# Swap by swap: a minibinder against shikimate kinase

The target was shikimate kinase from Actinomycetota.

Target sequence: MLTKIVLIGPPGAGKSSVGRALSKELSMPFIDSDSEVEKIAGKKISEIFVDDGEQIFRKMEVDVVSKLLTDFSGVIALGGGAPITVETQHKLESCDFPIVFIDVSISQAANRVGFNKDRPLLLINPRQQWLNLMNDRRPIYERLATEIVSSDNKKPAEVAKIISEKLKSKL

Starting binder: DEDEDEDEDEDEEAQRLFREFLRLERELRREGGEDEEVDELVRNMLELLEYSREDPDEFMDYLRFLKRRIREFMEERARRRRR

A model of the two together, with the target as the first chain:
Amino acid sequence: MLTKIVLIGPPGAGKSSVGRALSKELSMPFIDSDSEVEKIAGKKISEIFVDDGEQIFRKMEVDVVSKLLTDFSGVIALGGGAPITVETQHKLESCDFPIVFIDVSISQAANRVGFNKDRPLLLINPRQQWLNLMNDRRPIYERLATEIVSSDNKKPAEVAKIISEKLKSKL
Amino acid sequence: DEDEDEDEDEDEEAQRLFREFLRLERELRREGGEDEEVDELVRNMLELLEYSREDPDEFMDYLRFLKRRIREFMEERARRRRR
């Protein structure tokens, strides 16, 4: 029986939007790990980076994710870098609940994060940085994932329905 | 003062732009109330910003892009609300 579903994926995949839609589809609670870090810290992640540094943020993130993987029953959207942290990778590899990689193409991701416009306003760097990030992370996302679902050309509710159908077929 | 050399000037400028991004993020959130669209935008941008930190020129260019994109996003939302 499904009690926990973990969503991973790059910037622009729509993990939280899909997670909220999936939460409604399956009547399960939803939580976003980045939001939980901010709640515990009492400030935004950007402020944590400025005030405390990246290492402290990553430690907080690992602790939050570990607690969610152990104690939370529902749909969990992980921050895009959370599954890249070695400690979190090990926890995800040892779990038996579904891990869904929400995949996305560069053109769709660029549109969603606002750096791929018909009238380019800035440098091409954001697209290349996204490609570099995805090249580095895709092997990890694919290794951890029990299911892969594309968000290209789909609304969050459509992606959530596909996930729900895939997971129900494995019961 | 800190133990600094020539690389310190680029680090200081990067930190200043990052703080400016933070200030714009706060402004955007105060105008928006509960706003999933803002959350998704900011977190996607921050993740790419974090990934770009090892190349100072790309980091600075990306920060300038983020400032402009946030301003554009605020203007787009204002237009949608004015109907």

Nothing here was measured: all structures and outcomes came from computer prediction.

## R53I and E76D

The binder's Arg53, in a loop, formed a salt bridge with target Glu54, while Glu76 in helix 3 only grazed target Lys117. Together, these swaps had a neutral influence on predicted binding, so the starting design remained the current lead.

Ile53 just brushed Glu54, and Asp76 found no lasting partner. The lost salt bridge seemed dispensable, perhaps because exposed charges are well satisfied by water.

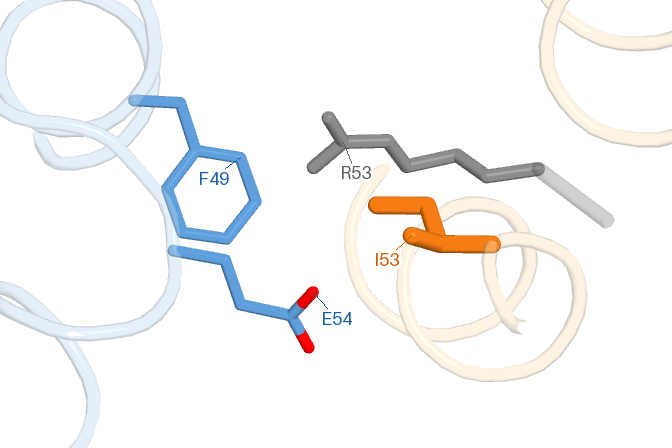
R53I beside target Phe49 and Glu54, with the old side chain in gray, the new one in orange and target residues in blue. Only one of the repeated predictions is pictured each time, with dashes for its possible hydrogen bonds; the text goes by what most predictions agree on, which may be fewer bonds.

## E25Q and L48I

Glu25 in the binder's helix 1 hydrogen-bonded to target Ser46, and Leu48 in helix 2 rested against target Pro11, Phe115 and Trp130. The modelled consequence of swapping both was weakened binding, and the pair was dropped.

The design could not be placed reliably on the target. Removing a charge or moving a branch point next to the backbone might have disturbed the fit, but neither swap was tested alone.

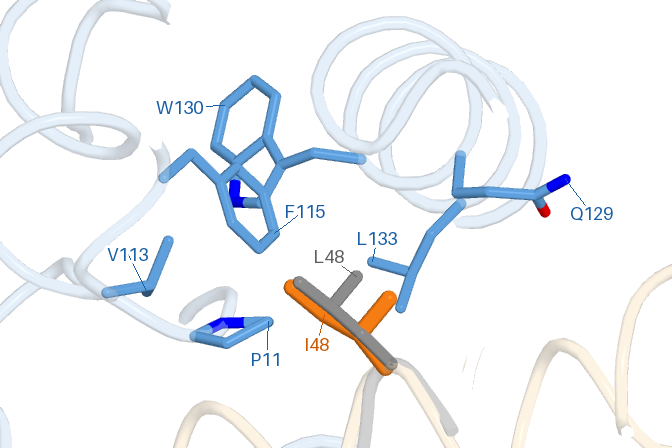
L48I among target Pro11, Val113, Phe115, Gln129, Trp130 and Leu133.

## Y62T

Tyr62, in the binder's helix 3, lay against target Pro126. Swapping it for threonine seemed not to matter for predicted binding, and the current lead stood.

Thr62 hydrogen-bonded to target Gln129, which also gained contact with binder Glu58. These gains may have offset the loss of the ring.

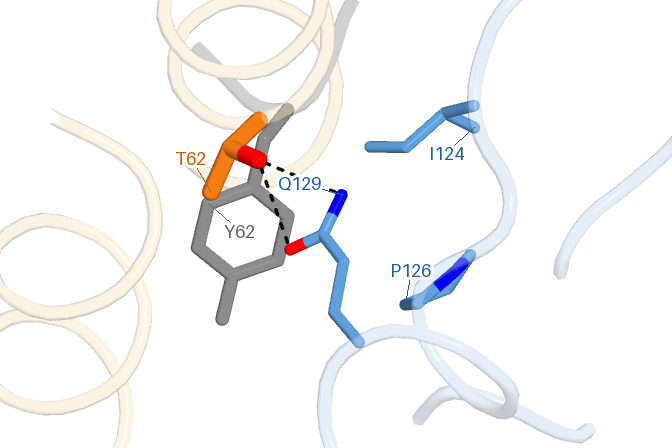
Y62T with target Ile124, Pro126 and Gln129.

## E40I

Binder Glu40, in helix 2, hydrogen-bonded to target Ser17. By prediction, the E40I design might well bind as tightly as the current lead, which it did not replace.

Ile40 could not make that bond and scarcely reached Ser17, suggesting that the bond contributed little at this stage.

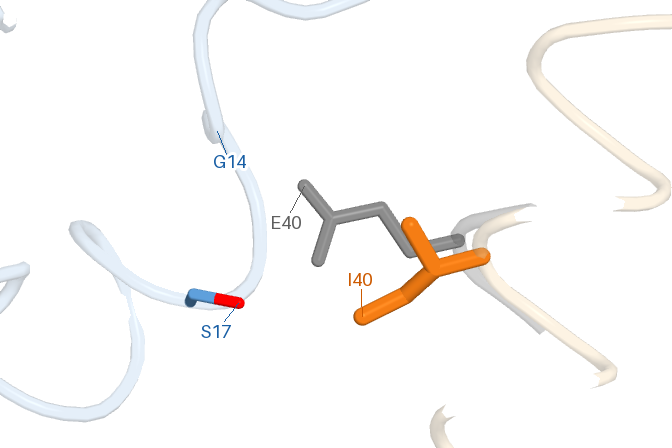
E40I near target Gly14 and Ser17.

## E47I

The binder's Glu47, in helix 2, sat against target Pro11 and Gly80, hydrogen-bonded to the backbone of Gly81 and formed a salt bridge with Arg137. The predicted affinity conferred by E47I trailed far behind that of the current lead, and the swap was discarded.

No dependable pose emerged. A site lined by backbone groups and an arginine suits a carboxylate, and isoleucine probably left those polar groups without a partner.

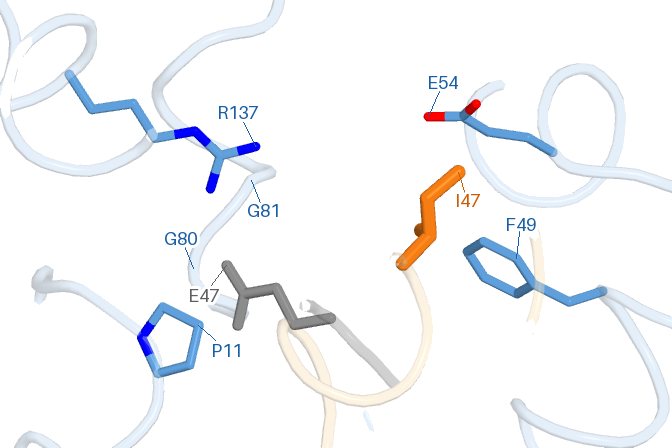
E47I with target Pro11, Phe49, Glu54, Gly80, Gly81 and Arg137.

## R68E

Arg68, in the binder's helix 3, leaned on target Leu121. Reversing its charge favored binding in the model, and this design became the current lead.

Glu68 formed a salt bridge with target Arg119, and binder Glu58 picked up contact with target Ile124. The target loop here carries both Lys117 and Arg119, so an acid was probably more welcome than another positive charge.

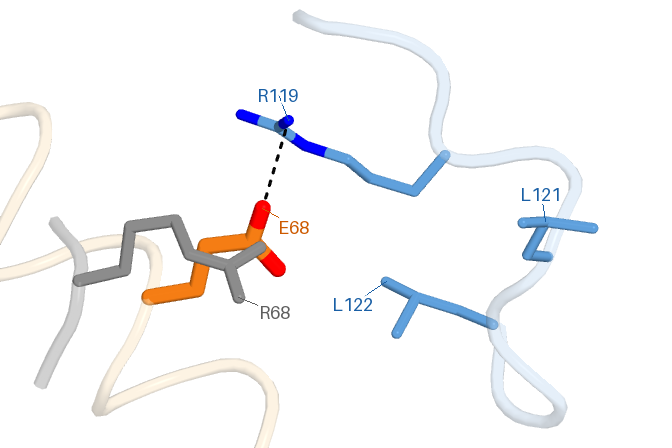
R68E beside target Arg119, Leu121 and Leu122.

## R29Y

Arg29, in the binder's helix 1, touched target Lys44 despite their shared positive charge. The computed consequence of R29Y was greatly weakened binding, so arginine stayed.

The model settled on no trustworthy pose. The contacts did not explain this, since removing a repulsion should ordinarily help.

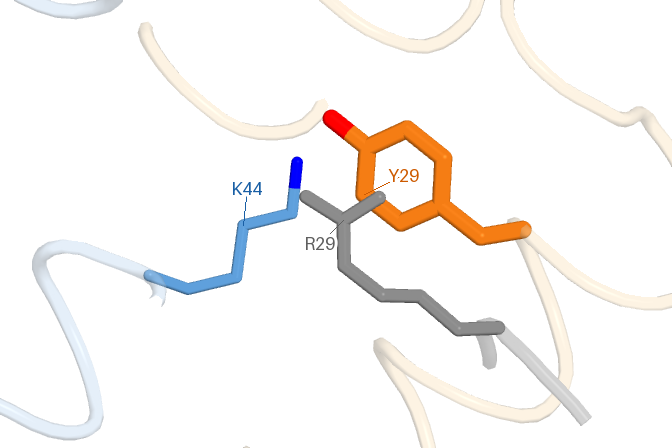
R29Y next to target Lys44.

## R43S and E47Y

In the binder's helix 2, Arg43 formed salt bridges with target Asp32 and Glu38, touched Asp34 and hydrogen-bonded to Ser35. Binder Glu47 still occupied the site by target Gly80 and Arg137. The paired swaps seemed to hurt predicted binding severely and were not kept.

The binder's placement became uncertain. Losing the acid at position 47 could have been enough, as it was with E47I, though the share owed to R43S was unknown.

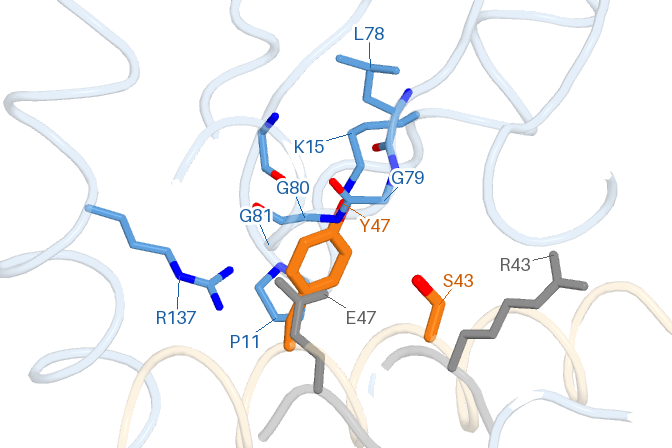
E47Y and R43S laid onto the earlier design's pose, with target Gly9, Pro11, Lys15, Leu78, Gly79, Gly80, Gly81 and Arg137.

## L22I

Binder Leu22, in helix 1, packed against target Glu47 and Val50. The prediction was that L22I might well bind more tightly than the current lead. It took over, carrying R68E along.

Ile22 kept those contacts and added target Ser46, while binder Phe18 gained contact with Val50 as Arg19 lost it. With size and hydrophobicity unchanged, the likely advantage was a shape that fitted this target helix more closely.

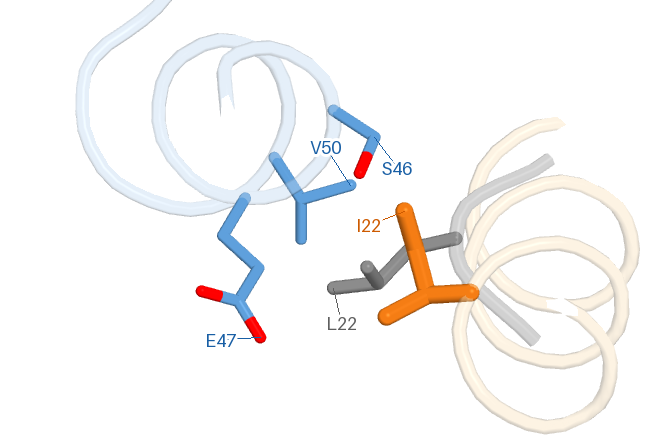
L22I against target Ser46, Glu47 and Val50.

## N44D and E47D

Asn44, in the binder's helix 2, touched target Pro11 and Val113 and hydrogen-bonded to the backbone of Gly12. A turn away, binder Glu47 engaged target Pro11, Gly80, Gly81 and Arg137. The predicted affinity conferred by the pair exceeded that of the current lead, and both swaps joined R68E and L22I in its successor.

Asp44 preserved asparagine's contacts. Asp47 gave up the Gly81 bond but kept the Arg137 salt bridge. Binder Glu40 also gained contact with target Gly14 and a hydrogen bond to the backbone of Lys15. Such glycine-rich kinase loops normally cradle phosphate, so extra negative charge plausibly suited this one, although neither swap could be credited separately.

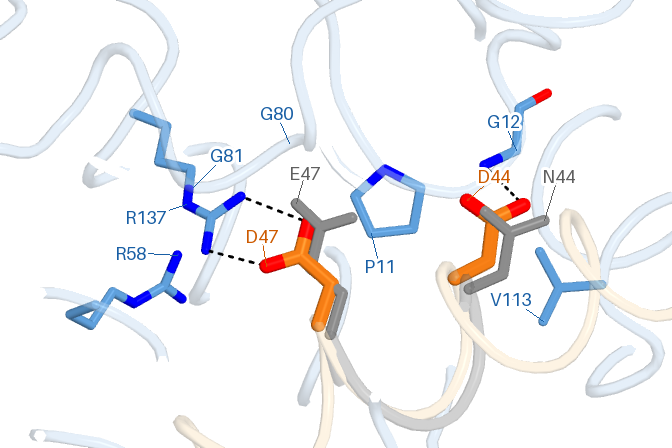
E47D and N44D with target Pro11, Gly12, Arg58, Gly80, Gly81, Val113 and Arg137.

## Y51L

Tyr51, in the binder's helix 2, lay along target Asn132, Leu133 and Asp136, hydrogen-bonding to the last. Leucine had a neutral influence on modelled binding and was not adopted.

Leu51 lost Asp136 but touched target Gln129, Asn132 and Leu133, and binder Ser52 gained a hydrogen bond to Gln129. Covering this surface apparently did not require an aromatic ring.

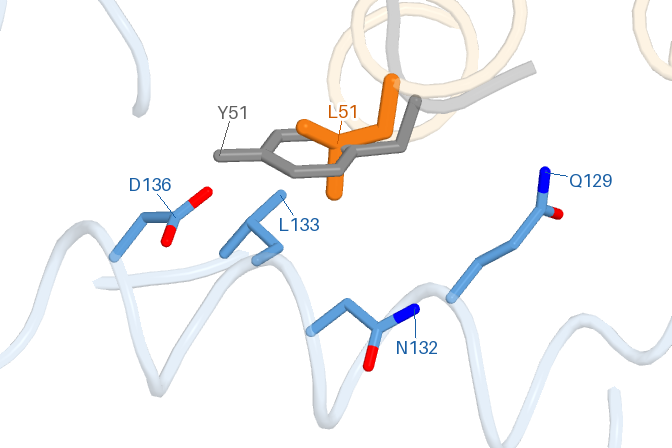
Y51L with target Gln129, Asn132, Leu133 and Asp136.

## L41K and E58T

Binder Leu41, in helix 2, rested on target Val113, and Glu58, in helix 3, on target Ile124. The predicted consequence of these swaps was much weaker binding, leaving the current lead in place.

Lys41 traded Val113 for a hydrogen bond to the backbone of target Arg112, while Thr58 touched Ile124 and Gln129. Salt bridges from binder Arg19 to target Asp51 and from binder Asp39 to target Lys44 disappeared. Replacing a hydrophobic contact with a positive charge near an arginine could have been costly, but the swaps were not separated.

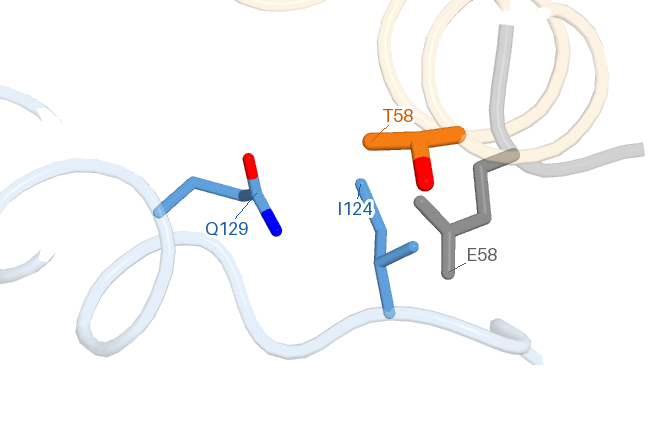
E58T beside target Ile124 and Gln129.

## R43Y and D61Q

Binder Arg43 still bridged target Asp32 and Glu38. Asp61, in helix 3, nestled against target Leu122, Leu123 and Ile124, hydrogen-bonding to the backbone of the latter two. Swapping both seemed to hurt predicted binding, and the design was set aside.

Tyr43 spread over target Asp32, Asp34, Glu38 and Ile45 and hydrogen-bonded to Glu38, but could form no salt bridges. Gln61 lost Leu122 and the bond to Ile124. Either a bulky ring among acids or a looser hold on the backbone might have been responsible.

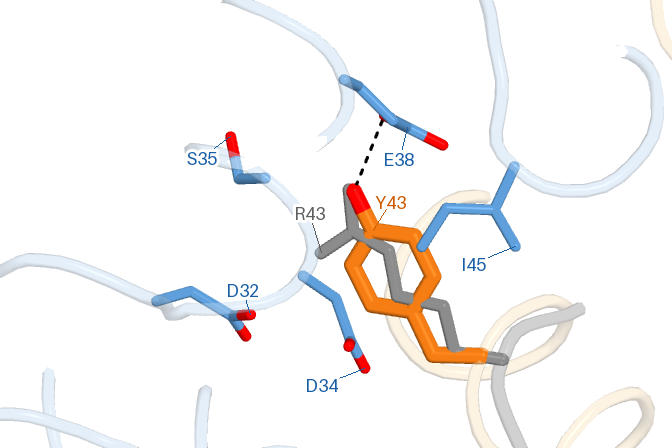
R43Y with target Asp32, Asp34, Ser35, Glu38 and Ile45.

## R43N

This design swapped only binder Arg43, the partner of target Asp32, Asp34, Ser35 and Glu38. According to the model, it might well bind as tightly as the current lead, which was retained.

Asn43 touched only Asp34. Arginine's salt bridges therefore seemed to add little net benefit, and their loss alone was an unlikely explanation for the previous result.

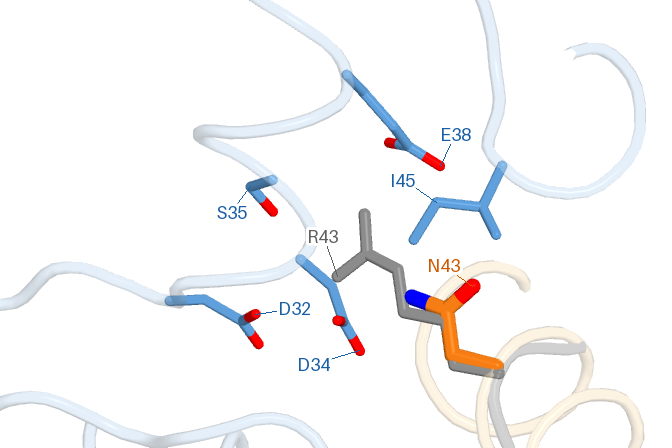
R43N with target Asp32, Asp34, Ser35, Glu38 and Ile45.

## I22R

The binder's Ile22 fitted against target Ser46, Glu47 and Val50. The computed affinity conferred by I22R fell far short of the current lead's, so isoleucine remained.

Arg22 formed a salt bridge with target Glu47 but left Ser46 and Val50. Binder Arg26 lost its own bridge to that glutamate, and binder Arg19 lost target Asp51. The new arginine probably just displaced an existing partner while sacrificing hydrophobic packing.

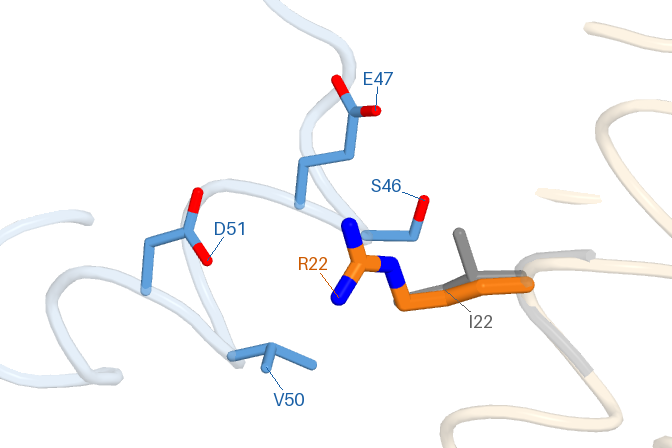
I22R with target Ser46, Glu47, Val50 and Asp51.

## D39A

Asp39, in the binder's helix 2, formed a salt bridge with target Lys44 while lying near the like-charged target Glu38. Alanine strongly disfavored binding in the prediction and was rejected.

Ala39 made no consistent target contact. Binder Leu46 and Leu49 also lost target Phe49, and binder Glu50 lost its bridge to target Arg137. The Lys44 pairing may have helped seat the whole helix, outweighing the repulsion from Glu38.

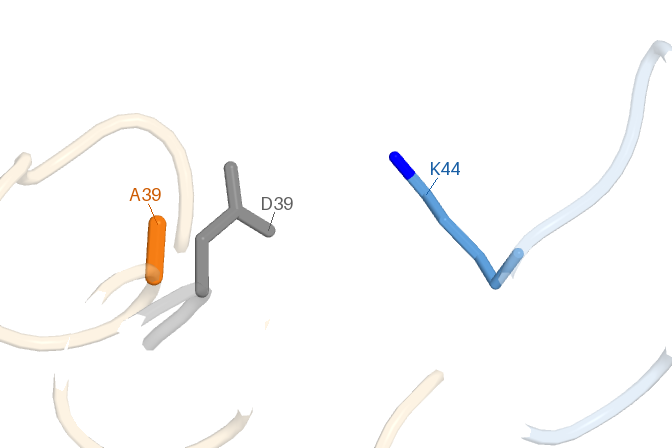
D39A near target Lys44.

## The final design and what the target wants

The best design combined L22I, N44D, E47D and R68E. It was predicted to bind far better than the start, with a confidently modelled interface.

Final binder: DEDEDEDEDEDEEAQRLFREFIRLERELRREGGEDEEVDELVRDMLDLLEYSREDPDEFMDYLRFLKERIREFMEERARRRRR

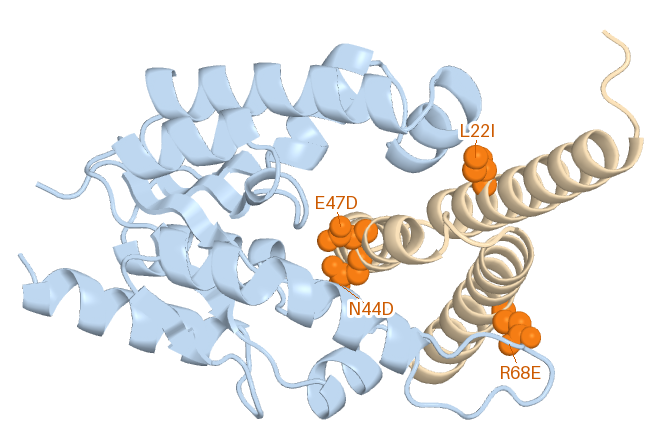
The final complex, with the target in pale blue, the binder in pale orange and side chains that differ from the start as orange spheres.

The predictions favored acids at several binder positions: 47 facing target Arg137, 39 facing Lys44 and 68 facing Arg119. Aspartate at 44, beside target Gly12, was favored jointly with aspartate at 47. Binder position 22 wanted a compact hydrophobic side chain against target Val50, with isoleucine the best tried.

The predictions also supported keeping binder Arg29 and, less certainly because they were only swapped in pairs, Glu25, Leu41, Leu48, Glu58 and Asp61. Positions 40, 43, 51, 53, 62 and 76 each tolerated a swap without gain. The choices to avoid were a hydrophobic or aromatic residue at 47, arginine at 22, tyrosine at 29 and alanine at 39.